# Fitting a minibinder to dihydrofolate reductase

The patch of dihydrofolate reductase covered by this binder is built from helices and loops, with a nonpolar floor and a rim rich in arginine and lysine. The binder, an 83-residue miniprotein, laid its fourth helix across that floor.

Target sequence: MRISIIAAMAEDRVIGIENRLPWSLPADMQWFRRHTLGKPVIMGRKTFESIGRPLPKRTNVVVTGDPSYRAEGCRVVHSIDAALEAAQPAEEVMVIGGATFYQQILPRADRLYLTRVHAVIEGDAWFPSIDSSEWRETEREERPADADNPHGMAFQVLERK

Starting binder: DEEEKLKELKKLLKKILELFNKKDGEDEIEEIIKEIRKMYKNGEITEQDILKVIIEVFAESGENPRAMLTFYVFVMDKIEEDD

Modelled complex:
């Protein structure tokens, strides 16, 4: 089973401020849906609470330290290993956030789906540092800003060497 | 015509968002989804139409972008179901 992370970040790897996304980018929304549809998704509790509902057509796995936490329509687990087991059987599992969970799972990830938002934005949450010697870029698509997308962005796929 | 269909789509999506944010009316949401699915499967509206209207609805509501992403995914996944 491939362990993949999907994340959008601004310059300096900023992924949020005050537990919310600092941008609205339709092209990124379509990228997210395209790469998560039909795959199990794994997320931390805060990310699930901001989503508010399980994503349809996907096994939804929520990771929390609270043994009494319940989320209807989700598989609630208490460790990374339990989350990966709860996602099986699958060819690929998608980690969708948040910042703390990205940091914990990155050493085990096989693939990164990244949106690089071309903007300098202040934030209080960051994607972990990516060691370029460990990762090979296999896909890249640059998009300029347009009427619906106020920032330009690059979509990347990175594979672990 | 196309403008009238987008007005109807906007009305339907606004209603789903009100129910979605209050976290009640699951059966009511599903009935509205069936109406949108019909328009989508018949080719009367496209994914780009849905996305554009969702952006308009969220701009009017003042909701944050994370809520919009979740809503977009929810609507699109539901209307692409085979039932």
């Amino acid at each position: 089973m491939r362990i993949s992370i999907i994340a959008a970040m601004a310059e300096d790897r900023v992924i949020g401020i005050e537990n919310r996304l600092p941008w609205s980018l339709p092209a990124d929304m379509q990228w997210f849906r395209r790469h998560t549809l039909g795959k199990p998704v794994i997320m931390g509790r805060k990310t699930f609470e901001s989503i508010g509902r399980p994503l349809p057509k996907r096994t939804n796995v929520v990771v929390t330290g609270d043994p009494s936490y319940r989320a209807e329509g989700c598989r609630v687990v208490h460790s990374i290993d339990a989350a990966l087991e709860a996602a099986q059987p699958a060819e690929e599992v998608m980690v969708i956030g948040g910042a703390t969970f990205y940091q914990q799972i990155l050493p085990r990830a096989d693939r990164l789906y990244l949106t690089r938002v071309h903007a300098v934005i202040e934030g209080d949450a960051w994607f972990p540092s990516i060691d370029s010697s460990e990762w090979r870029e296999t896909e890249r698509e640059e998009r300029p800003a347009d009427a619906d997308n106020p920032h330009g962005m690059a979509f990347q796929v990175l594979e672990r060497k | 015509d196309e403008e009238e269909k987008l007005k109807e789509l906007k009305k339907l999506l606004k209603k789903i968002l009100e129910l979605f944010n209050k976290k009640d009316g699951e059966d009511e949401i599903e009935e509205i989804i069936k109406e949108i699915r019909k328009m989508y499967k018949n080719g009367e509206i496209t994914e780009q139409d849905i996305l554009k209207v969702i952006i308009e609805v969220f701009a009017e509501s003042g909701e944050n972008p994370r809520a919009m992403l979740t809503f977009y995914v929810f609507v699109m996944d539901k209307i692409e179901e085979d039932d």

On the target, Pro26, Met29, Phe32 and Leu55 offered greasy surface, while Arg33, Arg53, Lys57 and Arg58 supplied positive charge. All the structures and binding outcomes here came from computation, and none was measured. Each trial made replacements in the best binder so far, called the reference. Replaced residues always belong to the binder, and the residues they touch belong to the target.

## Helix 4 and the target's Arg33

The first trial combined M76E and E80W. In helix 4, Met76 had rested against the target's Arg33, while Glu80 formed a salt bridge with Arg33 and a backbone hydrogen bond with Lys57. With these replacements, the binder likely ranked below the reference. Glu76 kept contact with Arg33 and added a backbone hydrogen bond, but Trp80 only grazed it. Losing the charge pair may have outweighed the gain.

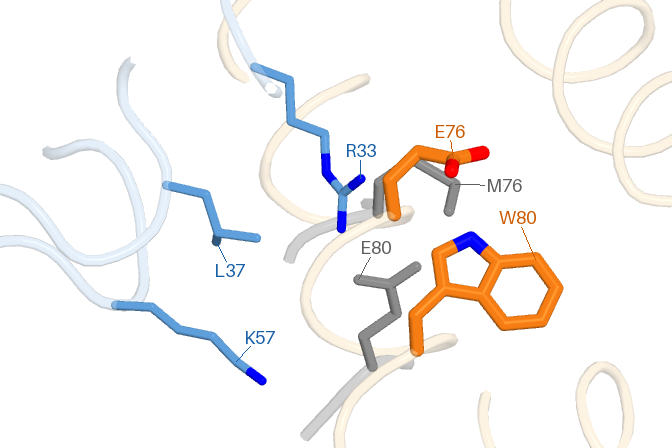
E80W and M76E near the target's Arg33, Leu37 and Lys57, with old side chains gray, new ones orange and target residues blue. Only one of the repeated predictions is pictured each time, with dashes for its possible hydrogen bonds; the text goes by what most predictions agree on, which may be fewer bonds.

Next came E47Q, V73W and E80L. Glu47 in helix 3 had brushed Gln30 and Arg33, Val73 in helix 4 had sat on Phe32 and Leu55, and Glu80 had paired with Arg33. Predicted binding suffered badly, and no reliable bound arrangement emerged. Tryptophan may have been too large for the valine's space, though leucine also removed the charge at 80.

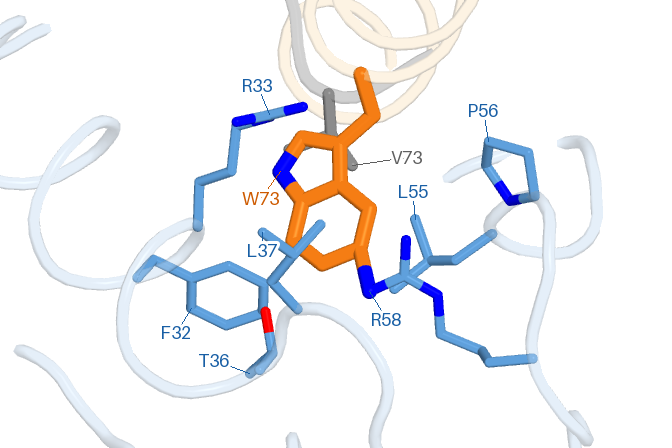
V73W beside the target's Phe32, Arg33 and Leu55.

## Helix 3, Pro26 and Asp148

K23N changed a loop lysine that skimmed Gly52 and Arg53, and L51K changed a helix 3 leucine lying on Pro26, Met29 and Gln30. The pair was predicted to be unfavorable for binding. Asn23 stayed peripheral, while Lys51 kept Pro26 and hydrogen-bonded to Gln30. The binder's Gln48 and Lys52 reached Asp148, but its Pro65 and Arg66 lost contacts. A charge probably suited this largely nonpolar spot less well than leucine.

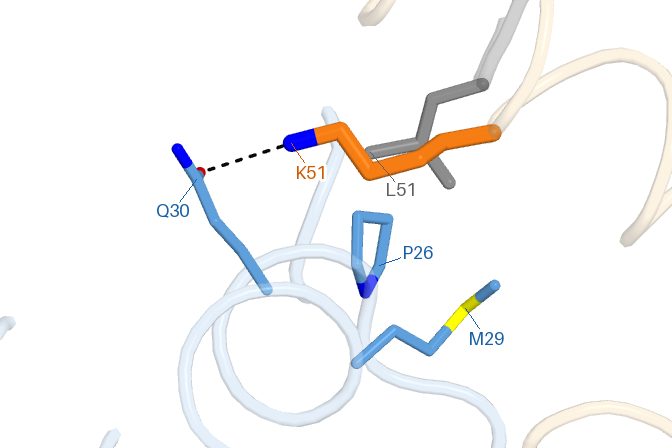
L51K with the target's Pro26, Met29 and Gln30.

The following trial made K52R in helix 3 and A67K in helix 4, where neither original residue had a steady contact. This binder was expected to bind more avidly than the reference. Arg52 lay against the target's Asp148 and formed a salt bridge, whereas Lys67 just grazed Ser50. The binder's Glu47 also gained a hydrogen bond to Gln30. Arginine's long reach and broad charged tip offered a plausible explanation, although neither replacement was tried alone. Both were carried into the new reference.

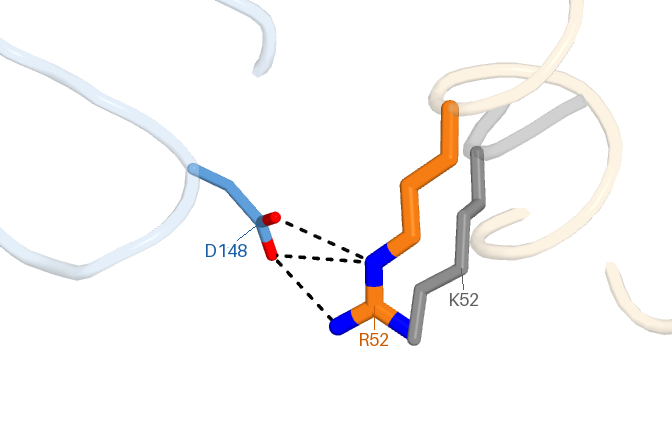
K52R and the target's Asp148.

R52N and F74M replaced that Asp148 partner and a helix 4 phenylalanine resting on Pro56. The resulting binder likely ranked below the reference. Met74 still covered Pro56, but the short, neutral Asn52 hardly reached Asp148, and the Glu47 hydrogen bond disappeared. The missing salt bridge seemed the likelier cost.

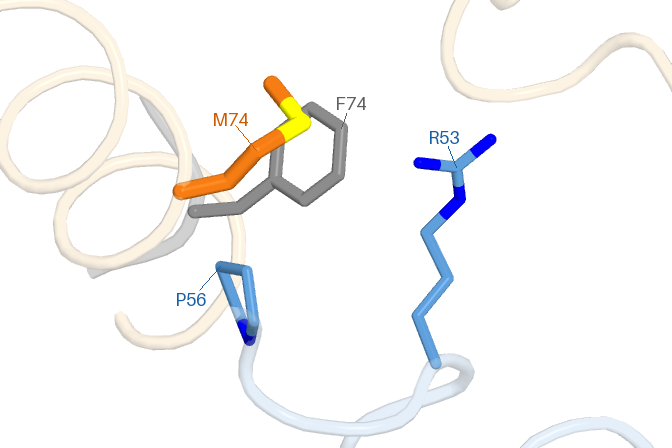
F74M near the target's Arg53 and Pro56.

L51Y and R52H changed neighbors in helix 3, the leucine on Pro26 and Gln30 and the arginine on Asp148. Modelled binding suffered. Tyr51 kept the leucine's contacts and extended to Asp148, but His52 made only glancing contact there. Extra aromatic surface apparently did not make up for the charge pair.

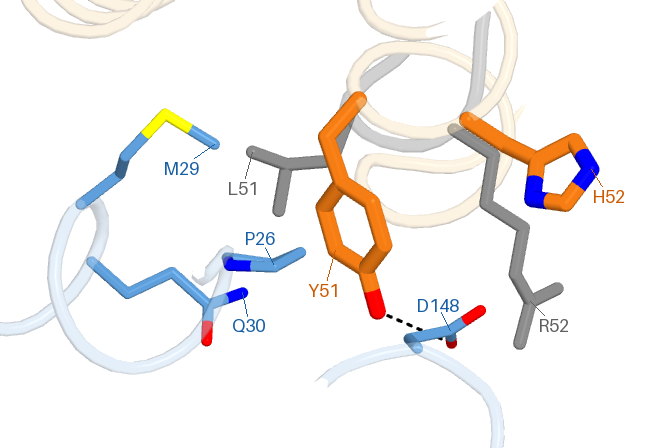
L51Y and R52H with the target's Pro26, Met29, Gln30 and Asp148.

## Helix 4 along Leu21, Met29 and Phe32

Another trial combined K22Q, E47K and Y72P. Lys22, in a loop, had brushed Arg53, Glu47 had hydrogen-bonded to Gln30, and Tyr72 in helix 4 had spanned Met29, Gln30 and Arg33. The set was computed to be highly unfavorable for binding. Gln22 gained a backbone hydrogen bond with Arg53, but Lys47 held no steady contact and Pro72 touched only Met29. The binder's Leu51 also came away from Pro26 and Gln30. Proline lacks the amide hydrogen that a helix relies on, so it may have distorted the main binding helix as well as removing the ring.

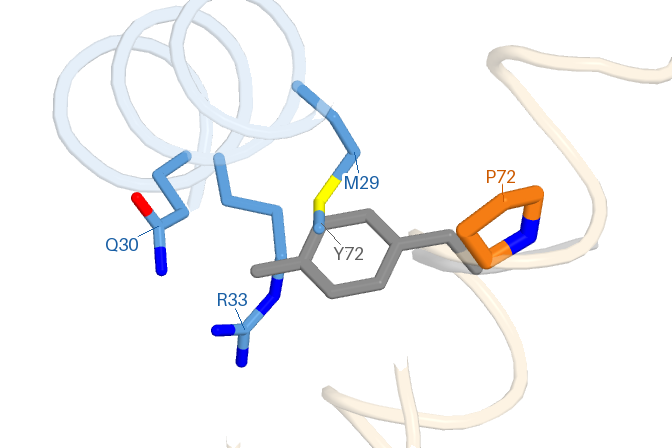
Y72P facing the target's Met29, Gln30 and Arg33.

L51G and Y72K replaced the leucine on Pro26 and Gln30 and the tyrosine across Met29, Gln30 and Arg33. This binder was expected to bind far less avidly than the reference, and it had no trustworthy placement on the target. Glycine removed a side chain while lysine put positive charge near Arg33, probably undermining two adjoining areas of packing at once.

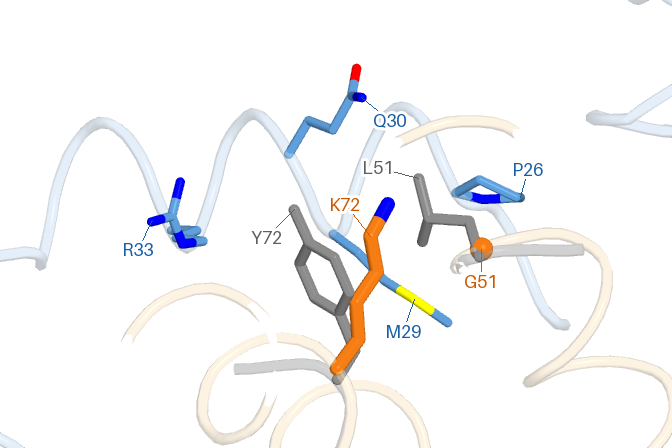
Y72K and L51G near the target's Pro26, Met29, Gln30 and Arg33.

R66S, F74M and M76Y all fell in helix 4, where Arg66 had leaned on Leu21 and Ser50, Phe74 on Pro56, and Met76 on Arg33. With them, the binder likely ranked below the reference. Ser66 kept only Ser50, and the other two retained their partners. Elsewhere, the binder's Val73 lost Phe32 and its Asp77 lost Pro56. The helix may have seated less well, but no single replacement could be blamed.

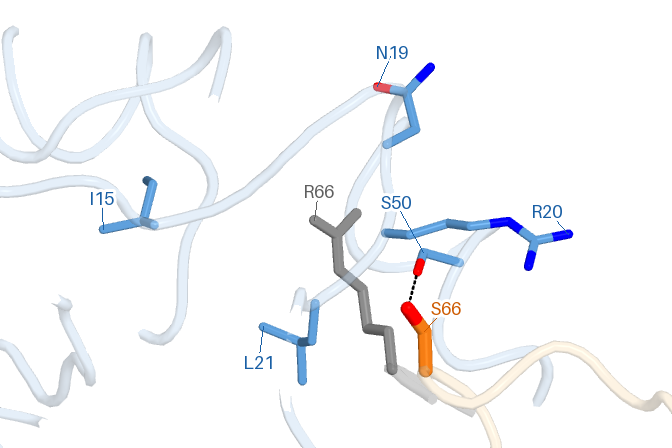
R66S near the target's Asn19, Leu21 and Ser50.

P65R, L69E and E80Y ran the length of that helix. Pro65 had skimmed Arg20, Leu21, Trp23 and Ser24, Leu69 had sat on Met29 and Phe32, and Glu80 had paired with Arg33. Predicted binding declined. Arg65 reached Leu21, and Tyr80 lay on Arg33 without a salt bridge. Glu69 kept the leucine's contacts but brought its charge close to the target's Asp28, where repulsion probably added to the cost.

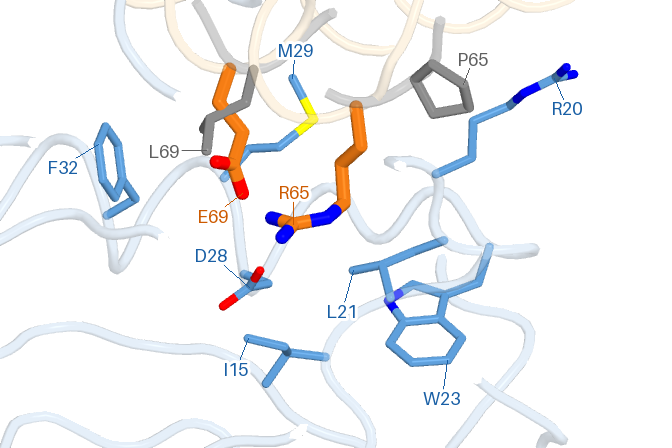
L69E and P65R with the target's Leu21, Asp28, Met29 and Phe32.

Then came E26Q, Y72V and E80D. Glu26 in helix 2 had formed a salt bridge with Arg53, Tyr72 had covered Met29, Gln30 and Arg33, and Glu80 had bridged to Arg33. The combination was unfavorable for predicted binding. Asp80 preserved its bridge, but Gln26 only brushed Arg53 and Val72 reached Met29 alone. The smaller side chain at 72 was a reasonable suspect, alongside the lost charge at 26.

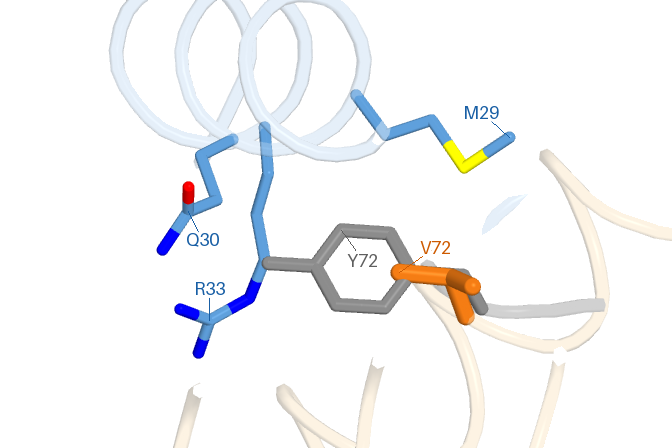
Y72V beside the target's Met29, Gln30 and Arg33.

K22E and L69Y changed the lysine skimming Arg53 and the leucine on Met29 and Phe32. This binder was expected to bind about as avidly as the reference, which stayed in place. Glu22 made a backbone hydrogen bond with Arg53. Tyr69 kept the leucine's partners, added Leu21 and hydrogen-bonded to Asp28, while the binder's Glu47 lost its bond to Gln30. The site seemed to have room for an uncharged ring, but the added contacts brought no net gain.

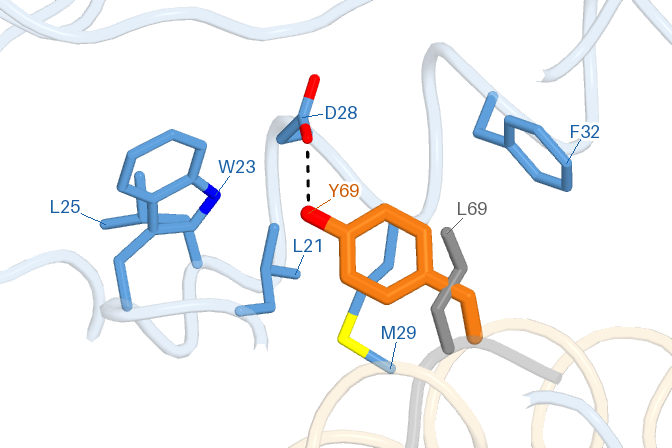
L69Y among the target's Leu21, Asp28, Met29 and Phe32.

R66N and V73A replaced the arginine on Leu21 and Ser50 and the valine on Phe32, Arg33 and Leu55. The binder likely ranked below the reference. Asn66 kept Ser50 and hydrogen-bonded to the backbone of Asn19 and Leu21, but Ala73 lost Phe32 and scarcely reached the others. Alanine may have underfilled a space that tryptophan would overfill.

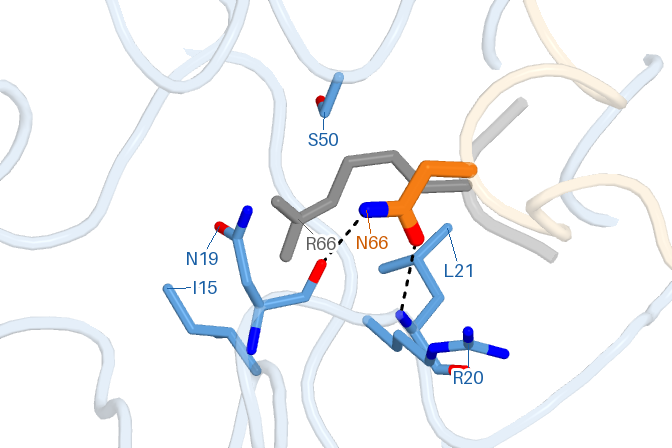
R66N with the target's Asn19, Leu21 and Ser50.

## The ends of helix 4 and the binder's periphery

N64K, R66A and K78F were tried together. Asn64, in the loop before helix 4, had hydrogen-bonded to the backbone of Asn19. Arg66 had leaned on Leu21 and Ser50, and Lys78 had grazed Pro56. Predicted binding improved, and all three entered the new reference. Lys64 had no steady contact and Ala66 just brushed Ser50 and Ile51, but Phe78 settled against Pro56 and Lys57. The binder's Thr70 gained a hydrogen bond to the Ile51 backbone and its Met76 a backbone hydrogen bond with Arg33, while Glu26 lost its salt bridge. Trading a lysine for a ring beside a positive rim plausibly helped, though its share was not isolated.

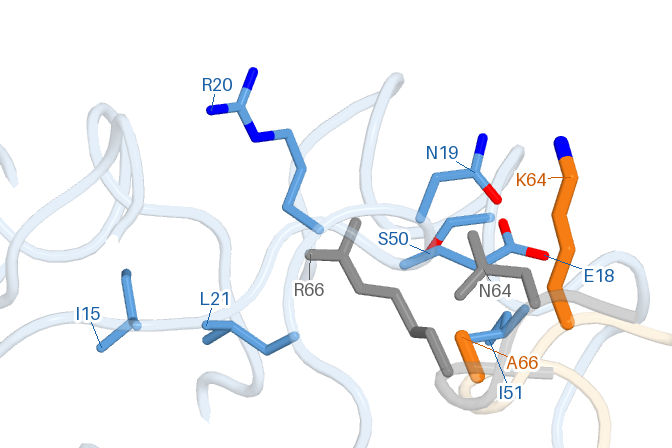
R66A and N64K near the target's Asn19, Leu21, Ser50 and Ile51.

D24E in a loop and S61A in helix 3 altered residues with no steady hold on the target. They were predicted to be roughly neutral for binding and were not kept. Neither new side chain made a steady contact, which probably explained the tolerance, although the binder's Lys64 now touched Arg20.

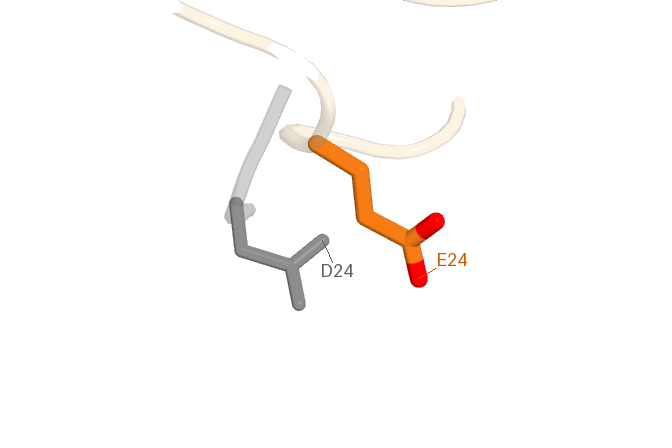
D24E, with no target residue close enough to be drawn.

E35K, E80K and E81S removed three acids. Glu35 in helix 2 had no steady contact, whereas Glu80 and the loop residue Glu81 formed salt bridges with Arg33 and Lys57, respectively. This binder was expected to bind less avidly than the reference. Lys35 remained out of contact, Ser81 only grazed Lys57, and Lys80 sat near the like charge of Arg33. Attraction had probably given way to repulsion.

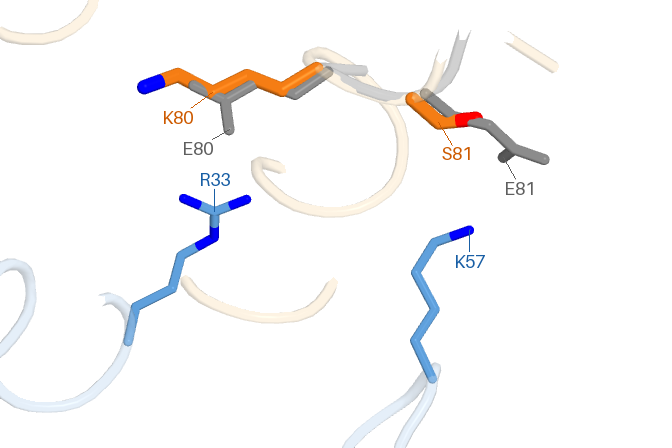
E80K and E81S beside the target's Arg33 and Lys57.

E26L and E80K changed a glutamate that now only brushed Arg53 and the glutamate paired with Arg33. With them, the binder likely ranked below the reference. Leu26 stayed marginal and Lys80 again faced Arg33. Because Glu81 was left intact, this strengthened the inference that reversing the charge at 80 was costly.

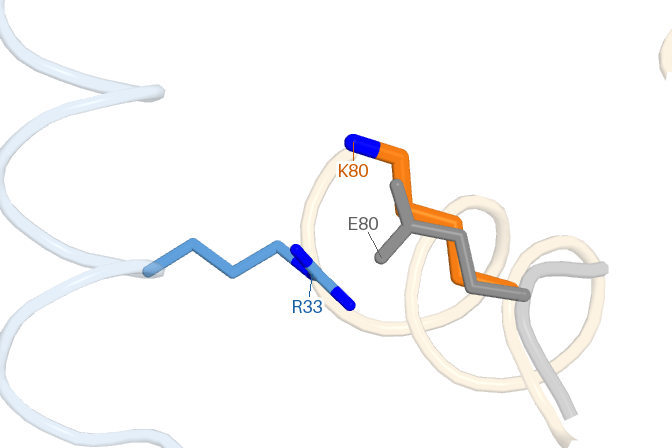
E80K next to the target's Arg33.

## The whole interface

The best design carried K52R, N64K, R66A, A67K and K78F. It ranked far above the starting binder in predicted binding, and its interface was modelled with confidence.

Final binder: DEEEKLKELKKLLKKILELFNKKDGEDEIEEIIKEIRKMYKNGEITEQDILRVIIEVFAESGEKPAKMLTFYVFVMDFIEEDD

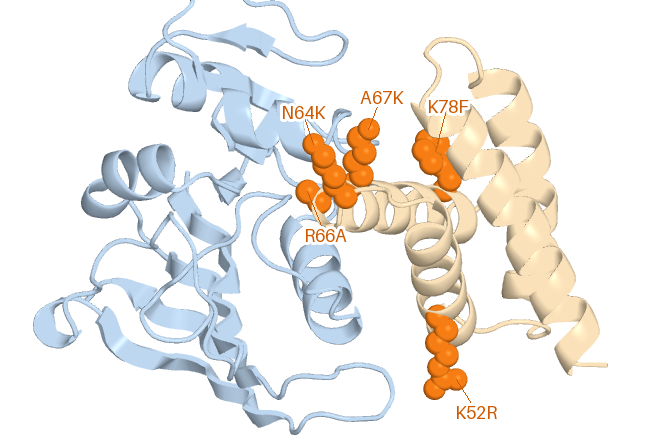
The final complex, with the target pale blue, the binder pale orange and side chains that differ from the start as orange spheres.

Since replacements came in groups, lessons about single positions remained inferences. The predictions favored an uncharged core on the binder: leucine at 51 against the target's Pro26, leucine or tyrosine at 69 over Met29 and Phe32, a broad aromatic at 72, and a valine-sized side chain at 73. Phenylalanines at 74 and 78 covered the target's Pro56, while position 66 could be as small as alanine.

Around that core, the predictions favored complementary charge, with the binder's Arg52 facing Asp148 and its Asp77, Glu80 and Glu81 meeting the target's Arg33, Arg58 and Lys57. They weighed against proline within helix 4, shrinking or charging the core, tryptophan at 73, an acid near the target's Asp28, and a lysine facing its Arg33.